Design review of a minibinder against a GGDEF domain-containing protein

A tyrosine projecting from a helix was the most distinctive residue of the site on this target, a GGDEF domain-containing protein from Gemmatimonadota. Leucines and a valine lay beside it, with polar residues and loops around them.

Target sequence: MIGSDDAGASGLARSHPALTDAQTGLANRLHFDLVYNYLFEAGDRGLPFTVMLLSAGGSESSDPEDIRRVGQEIDRISRSADLVSHMGGGRYVVLLIGSNAQGGRIAADRIESALAGLASGPVCFGIVAYSRDFQDAQALMRAADTALLTAEAAGGGIEFG

Starting minibinder, 87 residues: SRRRRRMSEEEREEFIRIAREFARAFADVLDKSGGEELSEKFFRVMNEYMERLQPYSKYVPPADGLKALFMAAGDPEIQEVVREIFR

Predicted complex (target, then binder):
Amino acid sequence: MIGSDDAGASGLARSHPALTDAQTGLANRLHFDLVYNYLFEAGDRGLPFTVMLLSAGGSESSDPEDIRRVGQEIDRISRSADLVSHMGGGRYVVLLIGSNAQGGRIAADRIESALAGLASGPVCFGIVAYSRDFQDAQALMRAADTALLTAEAAGGGIEFG
Amino acid sequence: SRRRRRMSEEEREEFIRIAREFARAFADVLDKSGGEELSEKFFRVMNEYMERLQPYSKYVPPADGLKALFMAAGDPEIQEVVREIFR
């Protein structure tokens, strides 16, 4: 995708109601889960990928407009191949398709810089690259969740799982 | 890599047709299935269409092809998006 050239809802997959987070217009949890599990099932035979969980601002940052603006800014600066999802409550997941952990670091640095004037608190990242050592799709996601929680406990920044 | 060859008009038309067929198939799965059945049907549809796009991987990297499939149904700008990626 060449980015968000339509001003309203972005692209077709993002426009289908079942795949779209109404608050932000980004991919919703179902959309993320379908793509993520598809990539994980292919494993080493498929495309490399990295999961980046992030939160922007404190736990009380529930302003719907801030959630929308942050989500849309993440989407605007992300590559066309990446899937940007809003999971609710100002938590976002970027599925970095075709990227390893270093690509994840680069993407996180870009997002952190772009959100500096938007986020109401520290931006926190949990980043995990796919590895065949993960027992199943849930194990990789738990590692990403744990990394994000560690970054939040540290008051911001990037943690790898 | 970013370096790409241009598709012929016939190849481009076929790529777009495949993407639109995927979009209709995916929308049908979303409309008619739920739960575990949805995941199964999605995997089948996705595998079929990624395979059909394989001959175009010399023009469109696989990651961008996957995204283009998700964006295809009902969006006339898919041709514009693919063309800019190929630049």
């Amino acid at each position: 995708m060449i980015g968000s050239d339509d001003a309203g809802a972005s692209g077709l997959a993002r426009s289908h109601p079942a795949l779209t987070d109404a608050q932000t217009g980004l991919a919703n949890r179902l959309h993320f889960d379908l793509v993520y599990n598809y990539l994980f099932e292919a494993g080493d035979r498929g495309l490399p990928f990295t999961v980046m969980l992030l939160s922007a601002g404190g736990s009380e940052s529930s302003d719907p407009e801030d959630i929308r603006r942050v989500g849309q800014e993440i989407d605007r600066i992300s590559r066309s191949a990446d899937l940007v999802s809003h999971m609710g409550g100002g938590r976002y997941v970027v599925l970095l398709i075709g990227s390893n952990a270093q690509g994840g670091r680069i993407a996180a640095d870009r997002i952190e810089s772009a959100l500096a004037g938007l986020a109401s608190g520290p931006v926190c990242f949990g980043i995990v690259a796919y590895s065949r050592d993960f027992q199943d799709a849930q194990a990789l996601m738990r590692a990403a969740d744990t990394a994000l929680l560690t970054a939040e406990a540290a008051g911001g920044g990037i943690e790898f799982g | 890599s970013r370096r790409r060859r241009r598709m012929s008009e016939e190849e481009r038309e076929e790529f777009i047709r495949i993407a639109r067929e995927f979009a209709r198939a995916f929308a049908d799965v979303l409309d008619k299935s739920g739960g575990e059945e949805l995941s199964e049907k999605f995997f089948r549809v996705m595998n079929e269409y990624m395979e059909r796009l394989q001959p175009y991987s010399k023009y469109v990297p696989p990651a961008d092809g996957l995204k283009a499939l998700f964006m295809a149904a009902g969006d006339p700008e898919i041709q514009e998006v693919v063309r800019e990626i190929f630049r």

Nothing was measured experimentally; all structures and binding effects were computational predictions.

At the start, the binder's first helix lay against target His16, Leu19 and Leu34. Its second helix gathered around target Tyr38, and its third reached target Val35, Leu47 and Ser80. Each variant was made from, and compared with, the best design up to that point, here called the working design.

1. Ala27Ser, Phe70Ala and Glu77Arg were made together. Binder Ala27 had grazed target His16, Phe70 had rested on target Val35, and Glu77 had no lasting contact. The predicted effect on affinity was strongly detrimental. No reliable bound arrangement emerged. Removing a large hydrophobic ring from the interface was a plausible cause, but its effect could not be separated from those of the other edits.

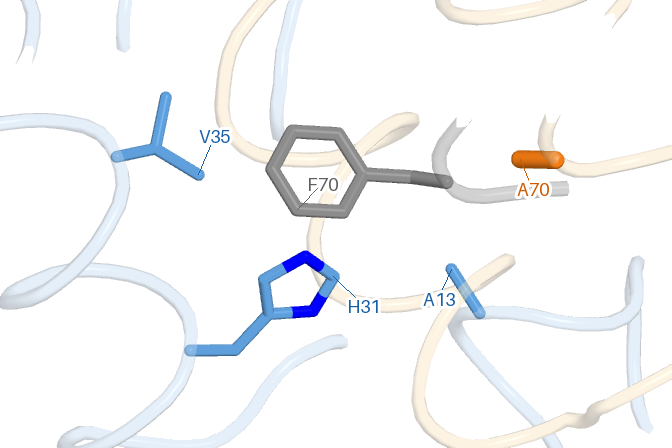
Phe70Ala is overlaid on the earlier pose, with the old side chain gray, the new one orange, and target Ala13, His31 and Val35 blue. These views use one predicted model apiece and draw its polar contacts as dashes; a bond that most other predictions lack is treated as absent in the text.

2. Met46Lys replaced a second-helix methionine that had lain against target Tyr38. Per the model, the edit probably impaired recognition of the target severely. The binder could no longer be placed with confidence. Lysine resembles methionine in length but ends in a charge, which was probably costly to bury beside the ring.

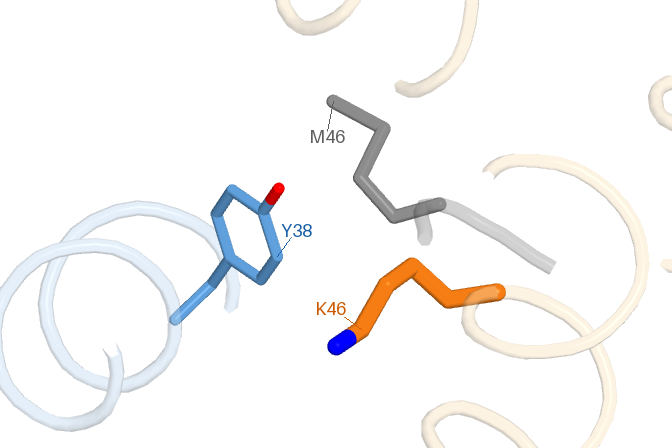
Met46Lys is shown with target Tyr38.

3. Leu30Tyr changed a first-helix leucine that had contacted target His16 and Leu19. This variant was expected to bind far less avidly than the working design. Its position on the target was uncertain. The larger, rigid side chain may have been too bulky for the space the leucine occupied.

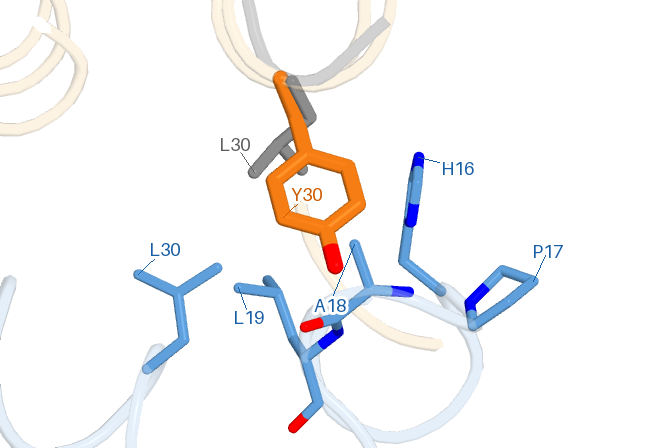
Leu30Tyr is overlaid on the earlier pose near target His16, Pro17, Ala18, Leu19 and Leu30.

4. Leu38Phe altered a second-helix leucine that had met target Leu30. The computed consequence for complex formation was a loss. No dependable pose was available to inspect. Both side chains are hydrophobic, so the likely difficulty was shape, with a flat ring fitting poorly where a branched chain had sat.

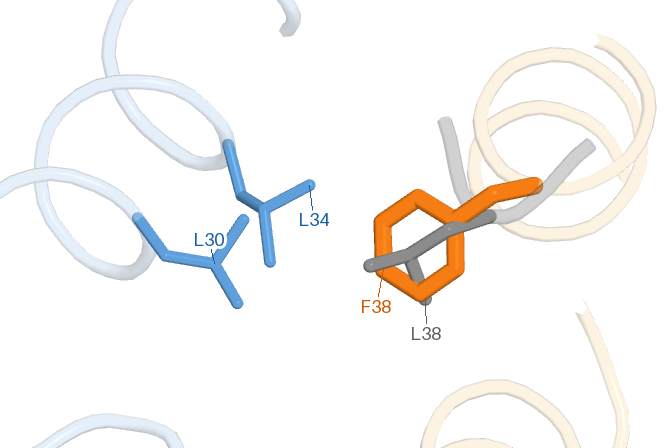
Leu38Phe appears with target Leu30 and Leu34.

5. Leu38Met, Met46Leu and Met50Tyr all fell in the second helix. Binder Leu38 had contacted target Leu30, while Met46 had pressed on target Tyr38 and Met50 had only brushed it. Per the model, the combination probably lowered affinity greatly. The bound geometry was unresolved. Keeping this face largely hydrophobic was apparently not enough, although no single edit could be blamed.

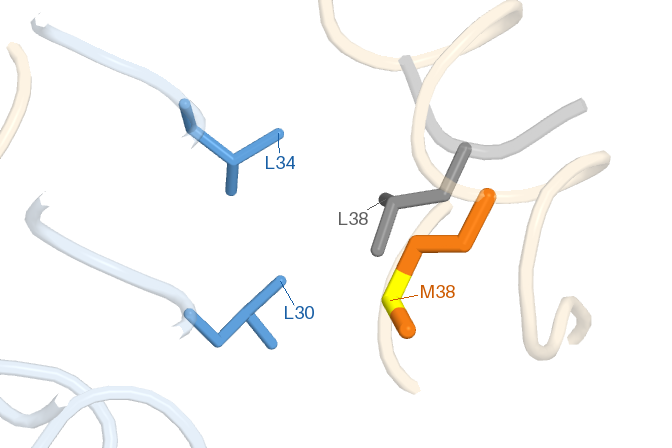
Leu38Met is drawn beside target Leu30 and Leu34.

6. Asp64His, Lys67Tyr and Ala72Phe changed the third helix. Binder Asp64 had hydrogen-bonded to target Ser80, Lys67 had bonded to the backbone of target Ser80 and Asp82, and Ala72 had no regular partner. Introducing these edits decreased predicted affinity. In a shifted pose, His64 met target Leu47, Tyr67 met target Val35 and Ile97, and Phe72 met target Arg14. The hydrogen bonds disappeared, and binder Phe26 left target Leu19 and Leu34. The new packing apparently did not repay those losses.

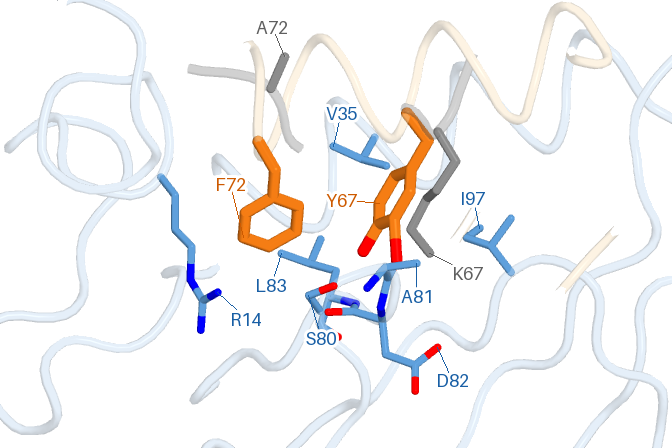
Lys67Tyr and Ala72Phe are shown with the old binder overlaid on the new pose, among target residues including Arg14, Val35, Ser80 and Ile97.

7. Leu30Phe returned to the binder leucine beside target His16 and Leu19. The modelled effect on affinity was detrimental. No trustworthy pose resulted. Together with the tyrosine variant, this suggested that an aromatic ring fitted poorly here, with tyrosine's hydroxyl perhaps adding a further penalty.

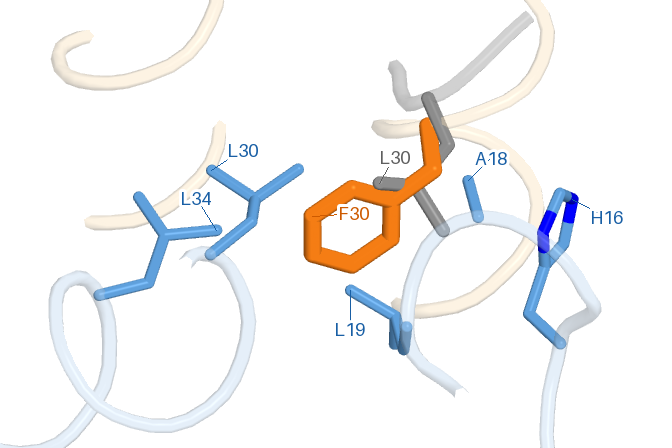
Leu30Phe appears with target His16, Ala18, Leu19, Leu30 and Leu34.

8. Phe26Arg replaced a first-helix ring that had bridged target Leu19 and Leu34. According to the model, it probably impaired recognition of the target. The prediction did not settle on a binding position. Two leucines offer nothing to offset arginine's charge, which probably made it a poor substitute.

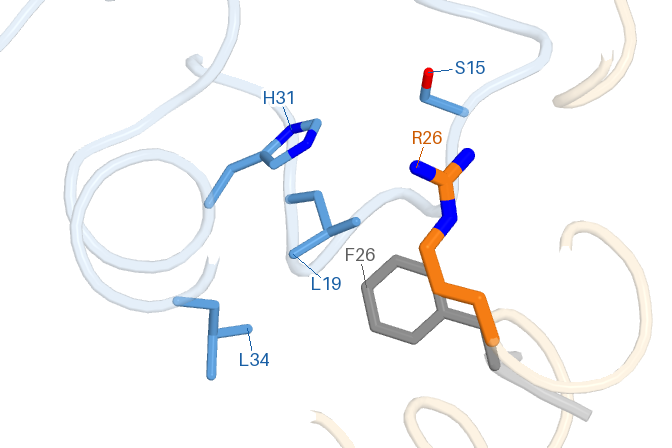
Phe26Arg is shown with target Ser15, Leu19, His31 and Leu34.

9. Ser39Gly removed a small second-helix side chain that had skimmed target Leu34. The variant was expected to bind about as avidly as the working design. Glycine kept the same marginal contact, suggesting that the serine hydroxyl had contributed little. The edit was not carried forward.

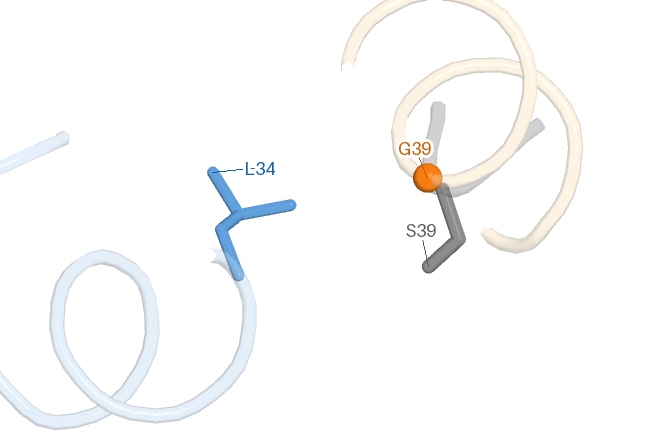
Ser39Gly is drawn next to target Leu34.

10. Asn47Phe, Ala63Met and Gly74Met enlarged three binder residues. Asn47 had lain against target Tyr38 and hydrogen-bonded to it. Ala63 had lightly touched target Leu47, Ala81 and Ile97, and Gly74 had just reached target Leu12. The predicted consequence for complex formation was a large loss. No convincing complex was obtained. Crowding or the loss of a polar partner for the tyrosine could have contributed, but the edits were not tested separately.

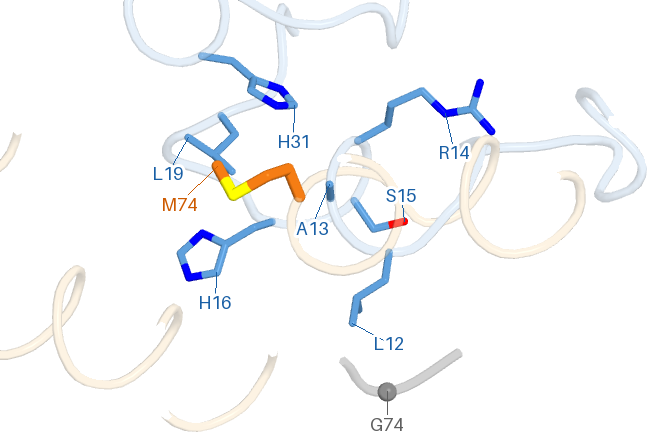
Gly74Met is overlaid on the earlier pose near target Leu12 through His16, Leu19 and His31.

11. Ala73Val changed a third-helix alanine that had made no persistent target contact. Per the model, it probably boosted affinity. The valine reached target His16, and its added methyl groups plausibly filled unused space at the edge of the interface. This variant became the working design.

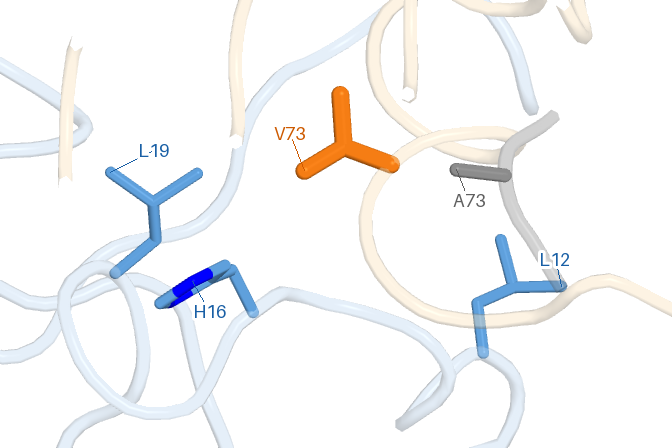
Ala73Val appears with target Leu12, His16 and Leu19.

12. Ser39Phe revisited the binder serine that had only skimmed target Leu34. Introducing it increased predicted affinity. The ring lay across target Leu30, Asp33, Leu34 and Asn37, and among the changes elsewhere, binder Glu84 gained packing and a hydrogen bond with target Ser80. Since glycine had made no clear difference, the benefit probably came from covering helix surface that small residues left open. The edit joined Ala73Val in the working design.

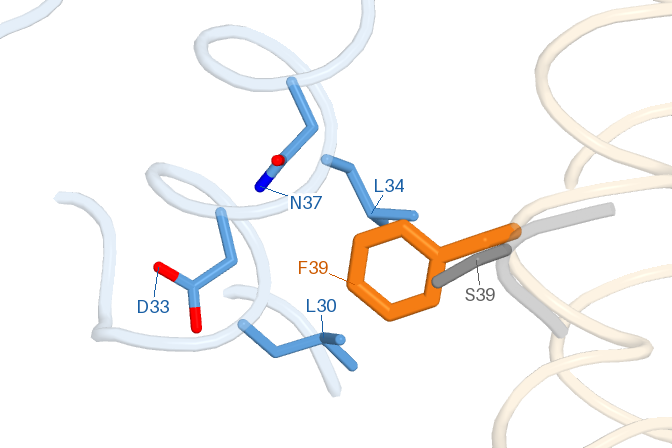
Ser39Phe is shown with target Leu30, Asp33, Leu34 and Asn37.

13. Arg20Lys, Asn47Lys and Pro62Glu came together. Binder Arg20 had no stable contact, Asn47 had packed and hydrogen-bonded with target Tyr38, and Pro62 had rested on target Leu47. The computed effect on affinity was strongly detrimental. Lys20 remained unengaged, Lys47 only grazed the tyrosine, and Glu62 still met the leucine, while binder Glu84 lost its hold on target Ser80. Looser packing on the tyrosine and a charge beside the leucine were both possible causes.

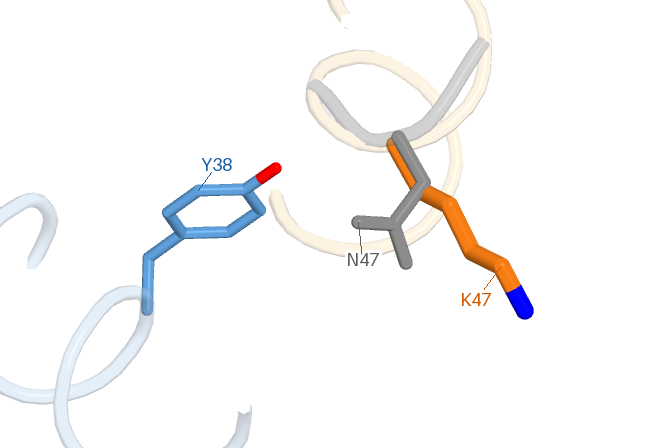
Asn47Lys is drawn beside target Tyr38.

14. Arg5Glu, Ala19Gly and Phe86Ala altered two binder loop residues and a first-helix alanine, none in sustained contact with the target. Per the model, they probably impaired recognition. The replacements made no sustained contacts either, but binder Glu84 lost its packing and hydrogen bond with target Ser80. Contacts at the edited positions did not explain the result; an indirect effect on helix stability or loop position was possible.

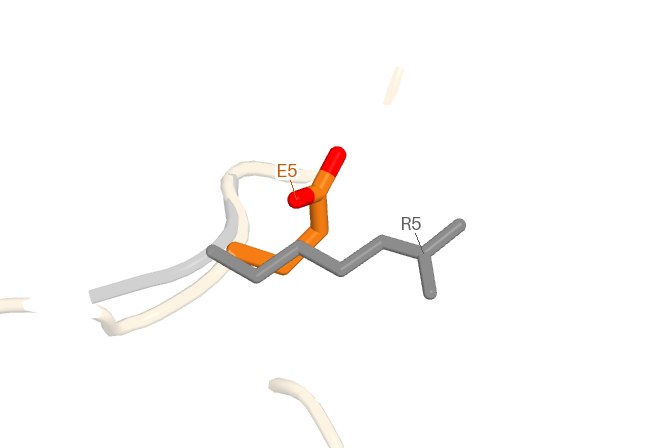
Arg5Glu is shown with the old binder overlaid on the new pose and no target residue near enough to draw.

15. Arg5Glu, Asn47Lys and Phe86Ala recombined earlier edits. Of the original binder residues, only Asn47 had engaged the target, at Tyr38. The variant was expected to bind less avidly than the working design. Lys47 again scarcely reached the tyrosine, and binder Glu84 stopped packing against target Ser80. Both variants containing Lys47 had fared worse, but so had both containing the loop edits, leaving the cause open.

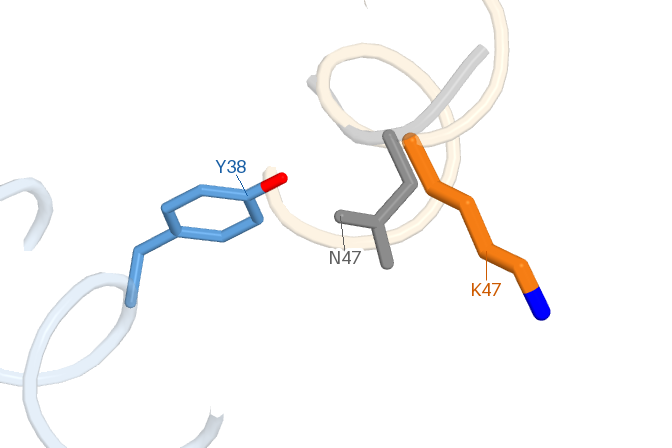
Asn47Lys appears with target Tyr38.

16. Phe42Leu, Gly65Leu and Leu66Ile spanned the second and third helices. Binder Phe42 had contacted target Leu34 and Tyr38, Leu66 had contacted target Tyr38 and Ile97, and Gly65 had no consistent partner. The predicted consequence for complex formation was a large gain. The pose shifted, placing Leu42 on target Leu30 and Leu34 and Ile66 on target Val35 and Tyr38, while Leu65 stayed unengaged. Binder Phe43 and Met46 both gained contact with target Leu34, and binder Leu30 moved from target Leu19 to Ala18. Binder Leu38 left target Leu30, and binder Asn47 lost its hydrogen bond to target Tyr38. The reshaped side chains may have let the helices seat more snugly, and replacing glycine may have steadied the third helix. No edit could be credited alone, and all three entered the working design.

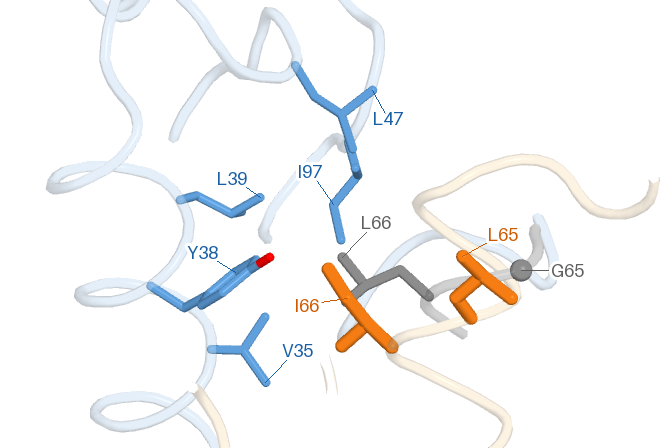
Leu66Ile and Gly65Leu are shown with target Val35, Tyr38, Leu39, Leu47 and Ile97.

17. Leu30Asn replaced the binder leucine that now rested on target Ala18. Per the model, it probably did not alter affinity appreciably. Asparagine only brushed target His16 and Ala18. Binder Phe26 exchanged target Leu34 for Ala18, and binder Phe39 picked up target Leu30. In this pose the position seemed to tolerate a compact polar residue, consistent with bulk having been the earlier problem. The edit was not kept.

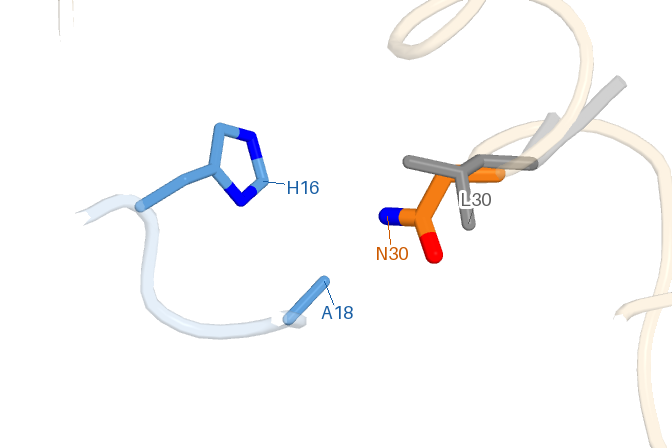
Leu30Asn is drawn with target His16 and Ala18.

The best design overall was variant 16, which carried Ser39Phe, Phe42Leu, Gly65Leu, Leu66Ile and Ala73Val. It was predicted to bind far better than the starting design, with a confidently modelled interface.

Final sequence: SRRRRRMSEEEREEFIRIAREFARAFADVLDKSGGEELFEKLFRVMNEYMERLQPYSKYVPPADLIKALFMAVGDPEIQEVVREIFR

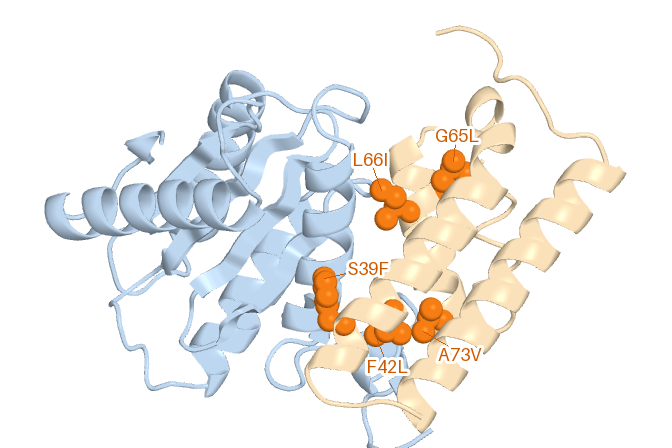
The whole final complex is shown with the target pale blue, the binder pale orange, and side chains that differ from the start as orange spheres.

The predictions favored a closely fitted hydrophobic face over target Leu34, Val35 and Tyr38. On the binder's second helix, that meant aromatic rings at 39 and 43, leucine at 42 and methionine at 46, with Asn47 and Met50 also against the tyrosine. On the third, they favored branched side chains at 66 and 73 and a ring at 70, which spanned target Leu19, His31, Leu34 and Val35. Leu42, Leu65 and Ile66 were supported only as a set. Binder Phe26 covered target Leu19 and Leu34, while the compact Pro62 and Ala63 met target Leu47 and Ile97, and Lys67 bonded to the backbone of target Ser80.

The predictions disfavored positive charge at binder positions 26 and 46 and aromatic rings at 30 and 38. With less certainty, because the edits came in groups, they also argued against removing the binder's Phe70 ring, replacing Asn47 or Lys67, or enlarging Ala63 and Gly74.